# HPr and a nanobody: reading an interface one replacement at a time

The target is a bacterial HPr family phosphocarrier protein.

Target sequence: MSELRAEVEVINKLGLHARAAGLLVKRAQEFKDAELHLSKDGYEVNGKSIMGVLTLAAAKGEKVLIRTSGNQAKELLDAMCKLFAAKFNEPE

Starting nanobody, numbered sequentially from its first residue: QVQLVESGGGLVQPGGRLRLSCAASGFDYSFLIIQWYRQSPGTERELVAAILVSFGITDYGDSVKGRFTISRDNAKTTVYLEMNSLKPEDTATYYCSALKLVGQYWGRGTQVTVSS

A model of the two together, with the target as the first chain:
Amino acid sequence: MSELRAEVEVINKLGLHARAAGLLVKRAQEFKDAELHLSKDGYEVNGKSIMGVLTLAAAKGEKVLIRTSGNQAKELLDAMCKLFAAKFNEPE
Amino acid sequence: QVQLVESGGGLVQPGGRLRLSCAASGFDYSFLIIQWYRQSPGTERELVAAILVSFGITDYGDSVKGRFTISRDNAKTTVYLEMNSLKPEDTATYYCSALKLVGQYWGRGTQVTVSS
């Protein structure tokens, strides 16, 4: 009942590589009262897991489903959508 | 020149403890991810632990969760793998790996043998 969802596109050139994955996980872990899951092509990972997010390996142009739950679900979802839209703060 | 040097491997009895070190030099440490892999003869390398060095964010494979701890020194140039409650199944060559923006770098490995 408290799960929120959004679909985002990977728009940075290098995709969810080491730096982008690290930034995502770092940001997600700041929301202690929420859970984060990311999925691509039916494969789901814990978005607070550095090993999990690296395994997702989403490339530029791929769609990622973001699911958040818990007391900070909306704030976490918003933060994740902003990171994807900002190309993980990469210039391209 | 980037370099990864593992140390601390050895022979230990079941239930024992070892601490592995990975000295990382020549890296830009911004968002550096250090990983520990292990491999036994005839198997594929298994990712057992990872750390996002700058922020101390850690993660573990299911086979070692609760028994192994990955950490870093204050200078953030050495990464450790503290291995507790060791089992014969943990016997492997342990490799330190660094994952950067582009590329993955490997050390030469250190042997851990858990045997009576």
């Amino acid at each position: 009942m408290s799960e929120l969802r959004a679909e985002v596109e990977v728009i940075n050139k290098l995709g969810l590589h080491a730096r982008a994955a690290g930034l995502l996980v770092k940001r997600a872990q700041e929301f202690k009262d929420a859970e984060l899951h990311l999925s691509k092509d039916g494969y789901e990972v814990n978005g607070k897991s550095i090993m999990g997010v690296l395994t997702l390996a989403a490339a530029k142009g791929e769609k990622v489903l973001i699911r958040t739950s818990g007391n900070q679900a909306k704030e976490l979802l918003d933060a994740m959508c902003k990171l994807f839209a900002a190309k993980f703060n990469e210039p391209e | 020149q980037v370099q990864l040097v593992e140390s601390g491997g050895g022979l230990v009895q079941p239930g024992g403890r070892l601490r592995l070190s990975c000295a990382a030099s020549g890296f830009d440490y911004s968002f550096l991810i250090i990983q520990w892999y292990r491999q036994s003869p005839g198997t594929e390398r298994e990712l057992v632990a990872a750390i996002l060095v700058s922020f101390g964010i850690t993660d573990y494979g299911d086979s070692v969760k609760g028994r192994f701890t990955i950490s870093r020194d204050n200078a953030k140039t050495t990464v450790y793998l503290e291995m507790n409650s060791l089992k014969p199944e943990d016997t492997a060559t342990y490799y330190c790996s660094a994952l950067k923006l582009v590329g993955q770098y490997w050390g030469r490995g250190t042997q851990v043998t858990v045997s009576s």

No binding was measured for anything described here; every structure and every effect is a computed prediction.

## Phe31 in the first loop

The first mutant carried glutamine in place of Phe31. This CDR1 residue of the binder lay against Arg19, Gly22 and Leu23 on the target, covering part of a helix with its aromatic ring.

The glutamine variant was predicted to be a far worse binder than the best design so far, which at this point was the starting nanobody. The model gave no reliable placement for Gln31, so there are no new contacts to compare. A likely reason is that a polar, uncharged side chain is a poor substitute for a greasy ring beside Leu23.

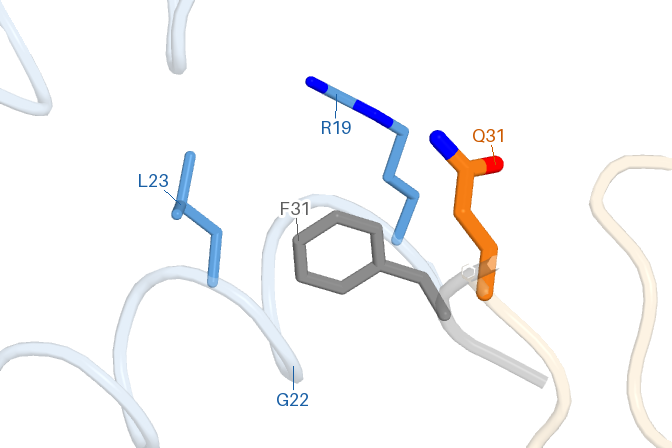
Glutamine in place of Phe31, laid onto the earlier design's pose, with the old side chain in gray, the new one in orange and target residues Arg19, Gly22 and Leu23 in blue. The close-ups each come from a single predicted structure, whose polar contacts are dashed; only those that persist from model to model count as bonds in the text.

## The second loop, from Ala50 to Asp59

The next mutant combined glutamine in place of Ala50 with asparagine in place of Lys100. Ala50, in CDR2, sat against the target's Met51, while Lys100, in CDR3, made only marginal contact with Ala18.

The interaction made by this double variant was predicted to lose a great deal of strength against the best design so far, which stayed in place. Neither new side chain could be positioned with confidence. Glutamine is larger and more polar than alanine, which may suit the space by Met51 poorly, but the pair was never split.

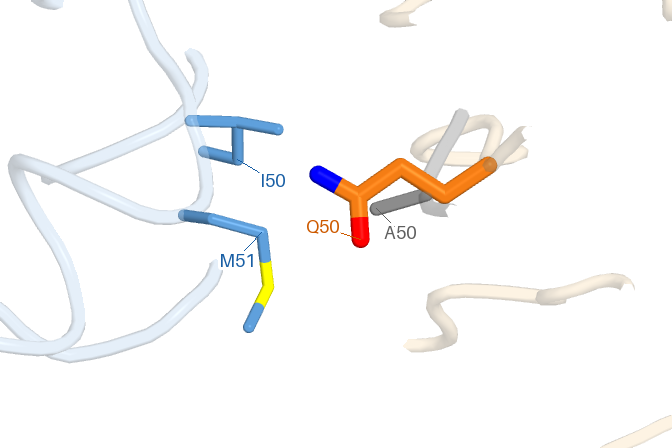
Glutamine in place of Ala50, with target residues Ile50 and Met51.

Another pair followed: aspartate in place of Ser30 and tyrosine in place of Phe55. Ser30, in CDR1, had no lasting contact with the target. Phe55, in CDR2, lay against Lys26.

Put simply, this pair was predicted to make the binder stick to the target more tightly, and it became the best design so far. Tyr55 kept the contact with Lys26, and Asp30 still touched nothing steadily. Elsewhere, the binder's Tyr29 and Leu101 both gained contact with Arg19, while Ile33 lost Leu54. Tyrosine keeps the ring and adds a polar hydroxyl, which may suit a lysine neighbor, though the two replacements cannot be credited separately.

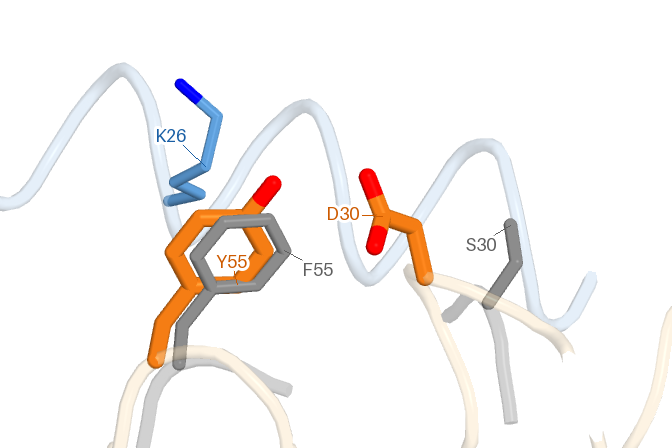
Tyrosine in place of Phe55 and aspartate in place of Ser30, with target residue Lys26.

The new Tyr55 was then tested alone, with leucine in its place. The tyrosine had been resting against Lys26.

The leucine variant looked like a far worse binder than the best design so far, by prediction, and was not kept. No dependable position emerged for Leu55. Leucine is greasy but has neither ring nor hydroxyl, so it probably offers the charged lysine less.

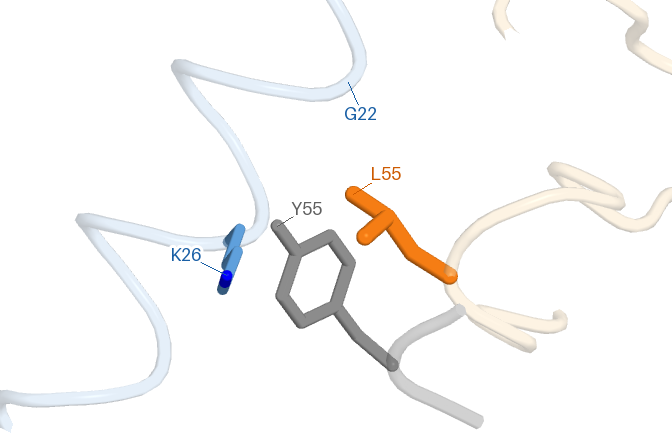
Leucine in place of Tyr55, with target residues Gly22 and Lys26.

Next came tryptophan in place of Tyr29 together with histidine in place of Tyr55. Tyr29, in CDR1, touched Arg19; Tyr55 touched Lys26.

The interaction made by this double variant was expected to lose much of its strength against the best design so far, which was retained. His55 still reached Lys26, and Ile33 regained Leu54, but Trp29 held no steady contact with the target. The lost Arg19 contact may be part of the cost, though the histidine could share the blame.

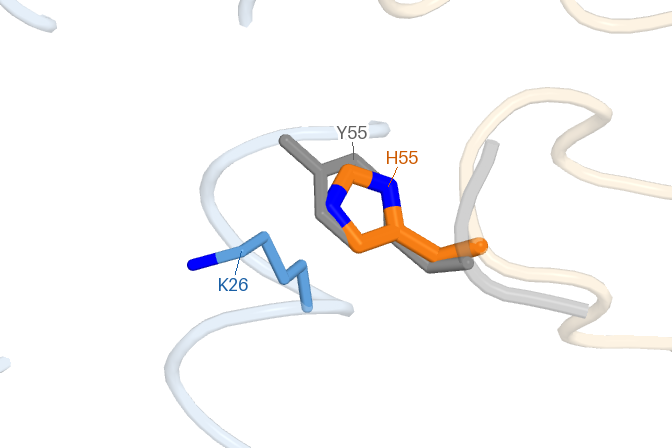
Histidine in place of Tyr55, with target residue Lys26.

Position 55 changed again, this time to tryptophan, alongside methionine in place of Asp59. Tyr55 held its contact with Lys26. Asp59, also in CDR2, hydrogen-bonded to Ser49 and to the backbone of Met51, and lay close against both residues.

Put simply, the pair was predicted to make this binder stick to the target far less tightly, so it went no further. Neither new residue had a trustworthy placement. Methionine cannot replace the hydrogen bonds of an aspartate side chain, a plausible reason for some of the loss, but the tryptophan's share is unknown.

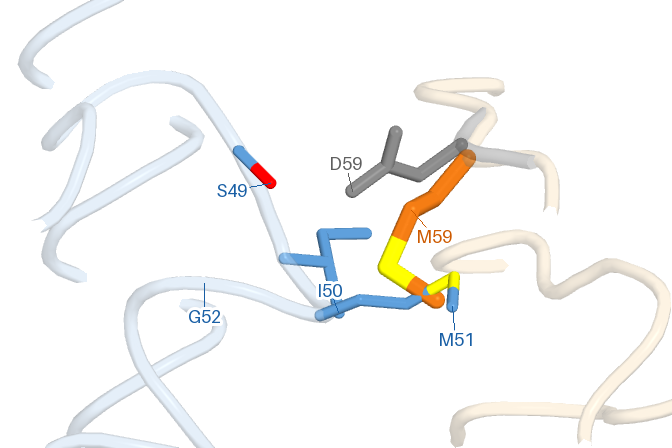
Methionine in place of Asp59, laid onto the earlier design's pose, with target residues Ser49, Ile50, Met51 and Gly52.

## The first loop alongside the second

The next mutant put leucine in place of Phe31 and tyrosine in place of Asp59. Phe31 still covered Arg19, Gly22 and Leu23, and Asp59 still made its hydrogen bonds to Ser49 and the Met51 backbone.

This variant looked like a far worse binder than the best design so far, according to the predictions, and was dropped. Both new side chains lacked a clear position. The change removed an aromatic ring at one site and a negative charge at the other; either may matter, and this pair cannot say which.

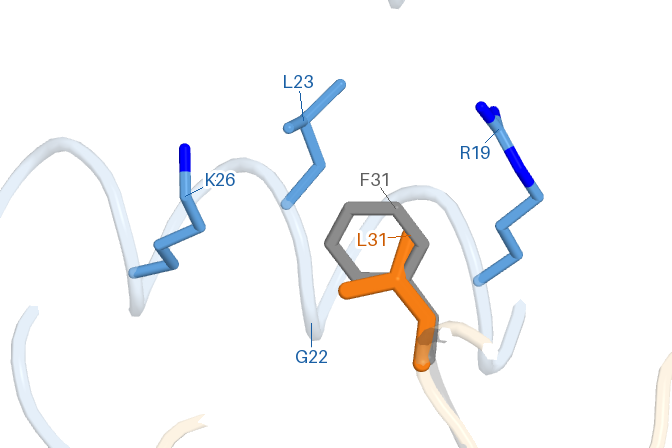
Leucine in place of Phe31, with target residues Arg19, Gly22, Leu23 and Lys26.

Valine in place of Ile33 was then paired with arginine in place of Tyr55. Ile33, in CDR1, touched Ala18 and Ile50, and Tyr55 touched Lys26.

The interaction made by this variant was predicted to lose strength heavily against the best design so far, which did not change. Again, the new contacts could not be read reliably. Arginine would bring a positive charge toward the positive Lys26, a likely handicap, while valine is only slightly smaller than isoleucine. Their effects remain entangled.

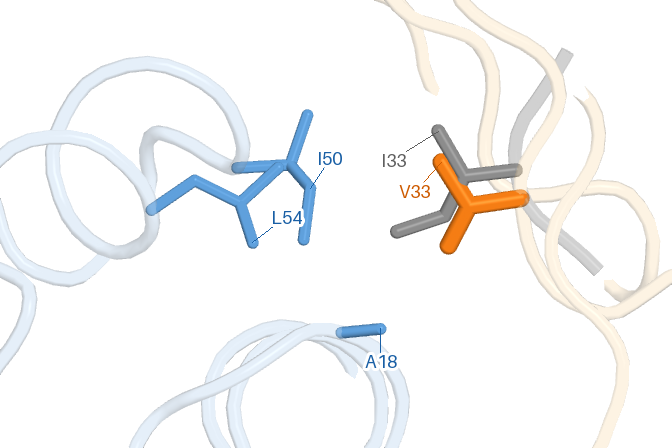
Valine in place of Ile33, with target residues Ala18, Ile50 and Leu54.

Methionine in place of Phe31 was next, with histidine in place of Tyr55. The phenylalanine lay on Arg19, Gly22 and Leu23, the tyrosine on Lys26.

Put simply, these replacements were predicted to make the binder stick to the target less tightly, and the best design stood. Met31 kept all three of the old contacts and added Lys26, and His55 also stayed on Lys26. Tyr29, however, lost Arg19. With so much preserved, the contacts only partly explain the decline.

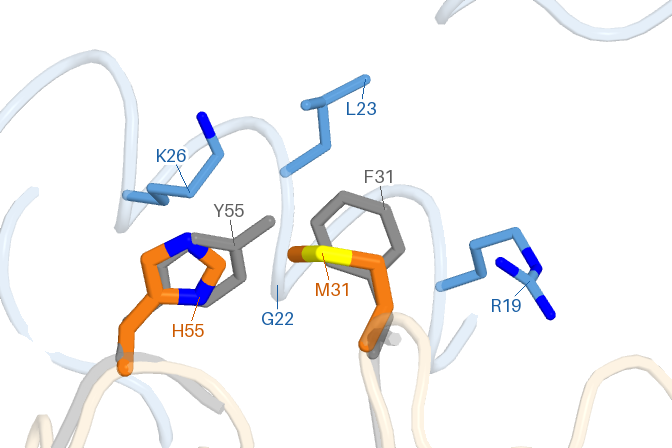
Methionine in place of Phe31 and histidine in place of Tyr55, with target residues Arg19, Gly22, Leu23 and Lys26.

## Leu101 and Tyr29

In CDR3, lysine was placed where Leu101 had been. The leucine's backbone hydrogen-bonded to the target's His17, and the residue also lay against Arg19.

The lysine variant looked like neither a better nor a worse binder than the best design so far, by prediction, and it was not carried forward. The backbone hydrogen bond to His17 remained, while the contact with Arg19 disappeared. Since a backbone bond does not depend directly on side-chain chemistry, its survival may explain the tolerance.

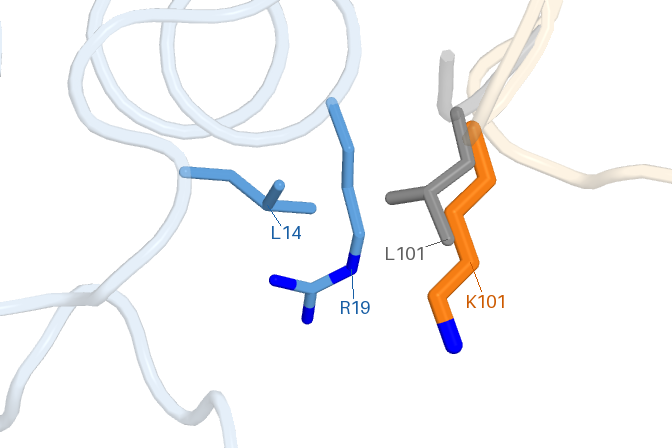
Lysine in place of Leu101, with target residues Leu14 and Arg19.

Asparagine in place of Tyr29 and glutamine in place of Tyr55 came together next. The two tyrosines touched Arg19 and Lys26 respectively.

The interaction made by this variant was predicted to lose far more than a little strength against the best design so far, which was kept. Gln55 still touched Lys26, but Asn29 had no lasting contact with the target. Both sites lost an aromatic ring, probably a disadvantage, though the pair hides each site's share.

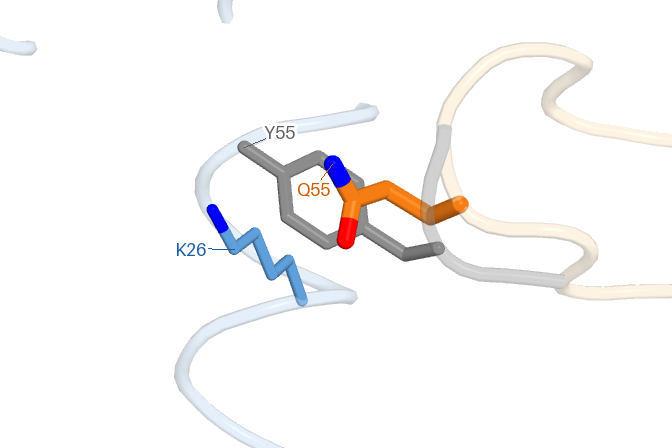
Glutamine in place of Tyr55, with target residue Lys26.

Tyr29 was also changed alone, to phenylalanine, which differs only by lacking the hydroxyl. The tyrosine had been in contact with Arg19.

Put simply, phenylalanine was predicted to make this binder stick to the target less tightly, and the tyrosine stayed. Phe29 made no steady contact, and Leu101 also lost Arg19. The polar hydroxyl probably helps Tyr29 sit beside the charged arginine.

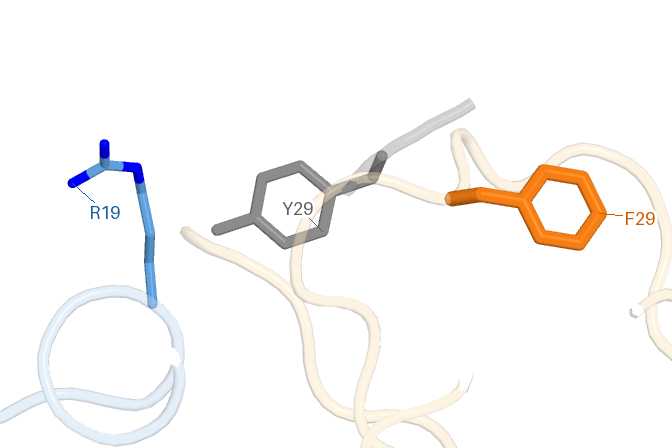
Phenylalanine in place of Tyr29, with target residue Arg19.

## Leu52 and Leu99

Alanine in place of Leu52 shortened a CDR2 side chain that lay against Gly22.

The alanine variant looked like a far worse binder than the best design so far in the predictions, and was rejected. Ala52 had no steady contact. Ile33 gained Leu54 and Tyr55 gained Gly22, but Tyr29 lost Arg19, and Phe31 lost both Gly22 and Leu23. The smaller side chain probably left a gap that its neighbors did not make good.

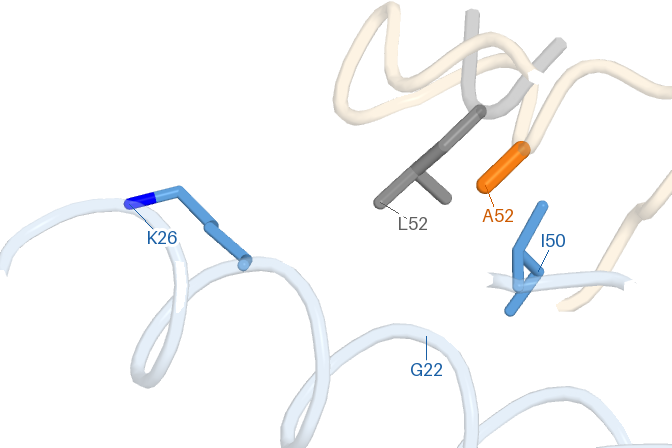
Alanine in place of Leu52, with target residues Gly22, Lys26 and Ile50.

In CDR3, tyrosine then took the place of Leu99, which touched Ala18 and Leu54.

The interaction made by the tyrosine variant was predicted to gain strength over the best design so far, and it took over that role. Tyr99 kept Ala18 but gave up Leu54. Ile33 picked up Leu54 and Gly22, Asp30 formed a salt bridge with Arg19, and Leu101 lost Arg19. The benefit may therefore come largely from the neighbors, especially the new pairing of opposite charges.

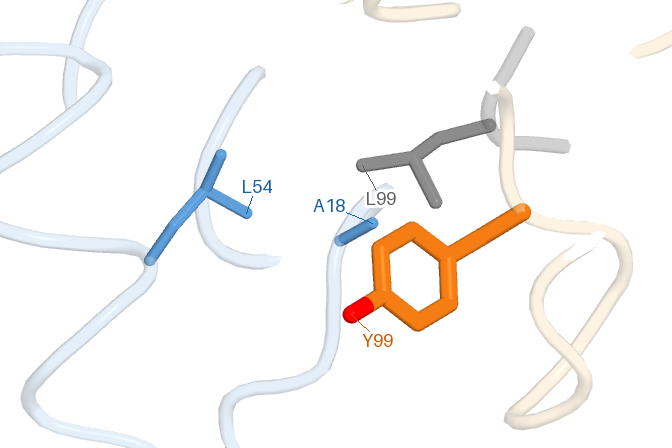
Tyrosine in place of Leu99, with target residues Ala18 and Leu54.

## Tyr55 and Phe31 in the updated design

Asparagine now replaced Tyr55, which was still in contact with Lys26.

Put simply, asparagine was predicted to make this binder stick to the target much less tightly, so Tyr55 remained. Asn55 had only a faint contact with Lys26. Tyr29 lost Arg19, the Asp30 salt bridge vanished, and Phe31 lost Gly22. Asparagine is polar but small and has no ring, so it probably cannot fill tyrosine's role.

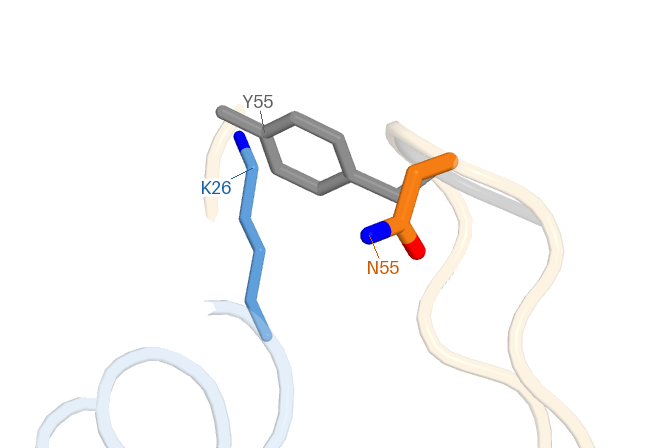
Asparagine in place of Tyr55, with target residue Lys26.

Leucine in place of Phe31 returned, now with phenylalanine in place of Thr58. Phe31 covered Arg19, Gly22, Leu23 and Lys26, while Thr58, in CDR2, only grazed Ile50.

This variant looked like a worse binder than the best design so far, again by prediction, and was not adopted. Leu31 kept Arg19 and Leu23 but lost Gly22 and Lys26, and Phe58 did no more than Thr58 had. Tyr29 and Asp30 both lost Arg19, and Ile33 lost Gly22, though Val102 gained His17. Leucine's smaller, ringless side chain may cover less of the helix, but the second replacement clouds the case.

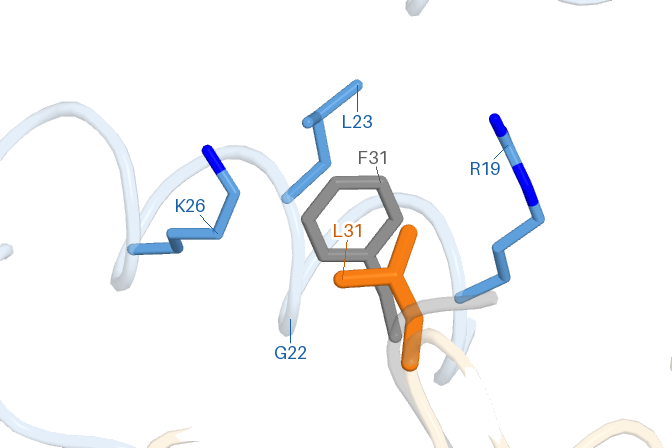
Leucine in place of Phe31, with target residues Arg19, Gly22, Leu23 and Lys26.

The overall best was thus the mutant with Asp30, Tyr55 and Tyr99, predicted to bind far better than the starting nanobody.

Final design: QVQLVESGGGLVQPGGRLRLSCAASGFDYDFLIIQWYRQSPGTERELVAAILVSYGITDYGDSVKGRFTISRDNAKTTVYLEMNSLKPEDTATYYCSAYKLVGQYWGRGTQVTVSS

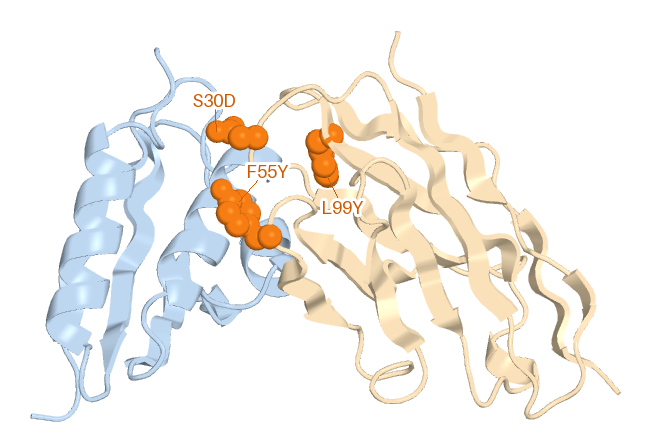
The whole final complex, with the target in pale blue, the binder in pale orange and the side chains that differ from the start as orange spheres.

## What this target wants from a binder

The predictions favor an aromatic, partly polar surface over the helix bearing Arg19, Gly22, Leu23 and Lys26. Tyrosine is the best choice seen at position 55: leucine and asparagine each failed badly alone, and histidine, tryptophan, arginine and glutamine appeared only in losing pairs. At position 29, tyrosine's hydroxyl seems worth keeping. Phenylalanine is favored at 31, where glutamine alone was very costly; the evidence against leucine and methionine is less certain because they came with other changes. Aspartate at 30 can pair with Arg19, but its separate value was not tested.

Around Ser49, Ile50, Met51 and Leu54, the predictions favor a small residue at 50, a bulky greasy one at 52, isoleucine at 33 and a hydrogen-bonding aspartate at 59. Only the case for 52 rests on a single replacement. In CDR3, tyrosine is favored over leucine at 99, while position 101 tolerates either leucine or lysine. The changes to avoid are those that trim Leu52, strip the ring from position 55 or put an uncharged polar chain at 31.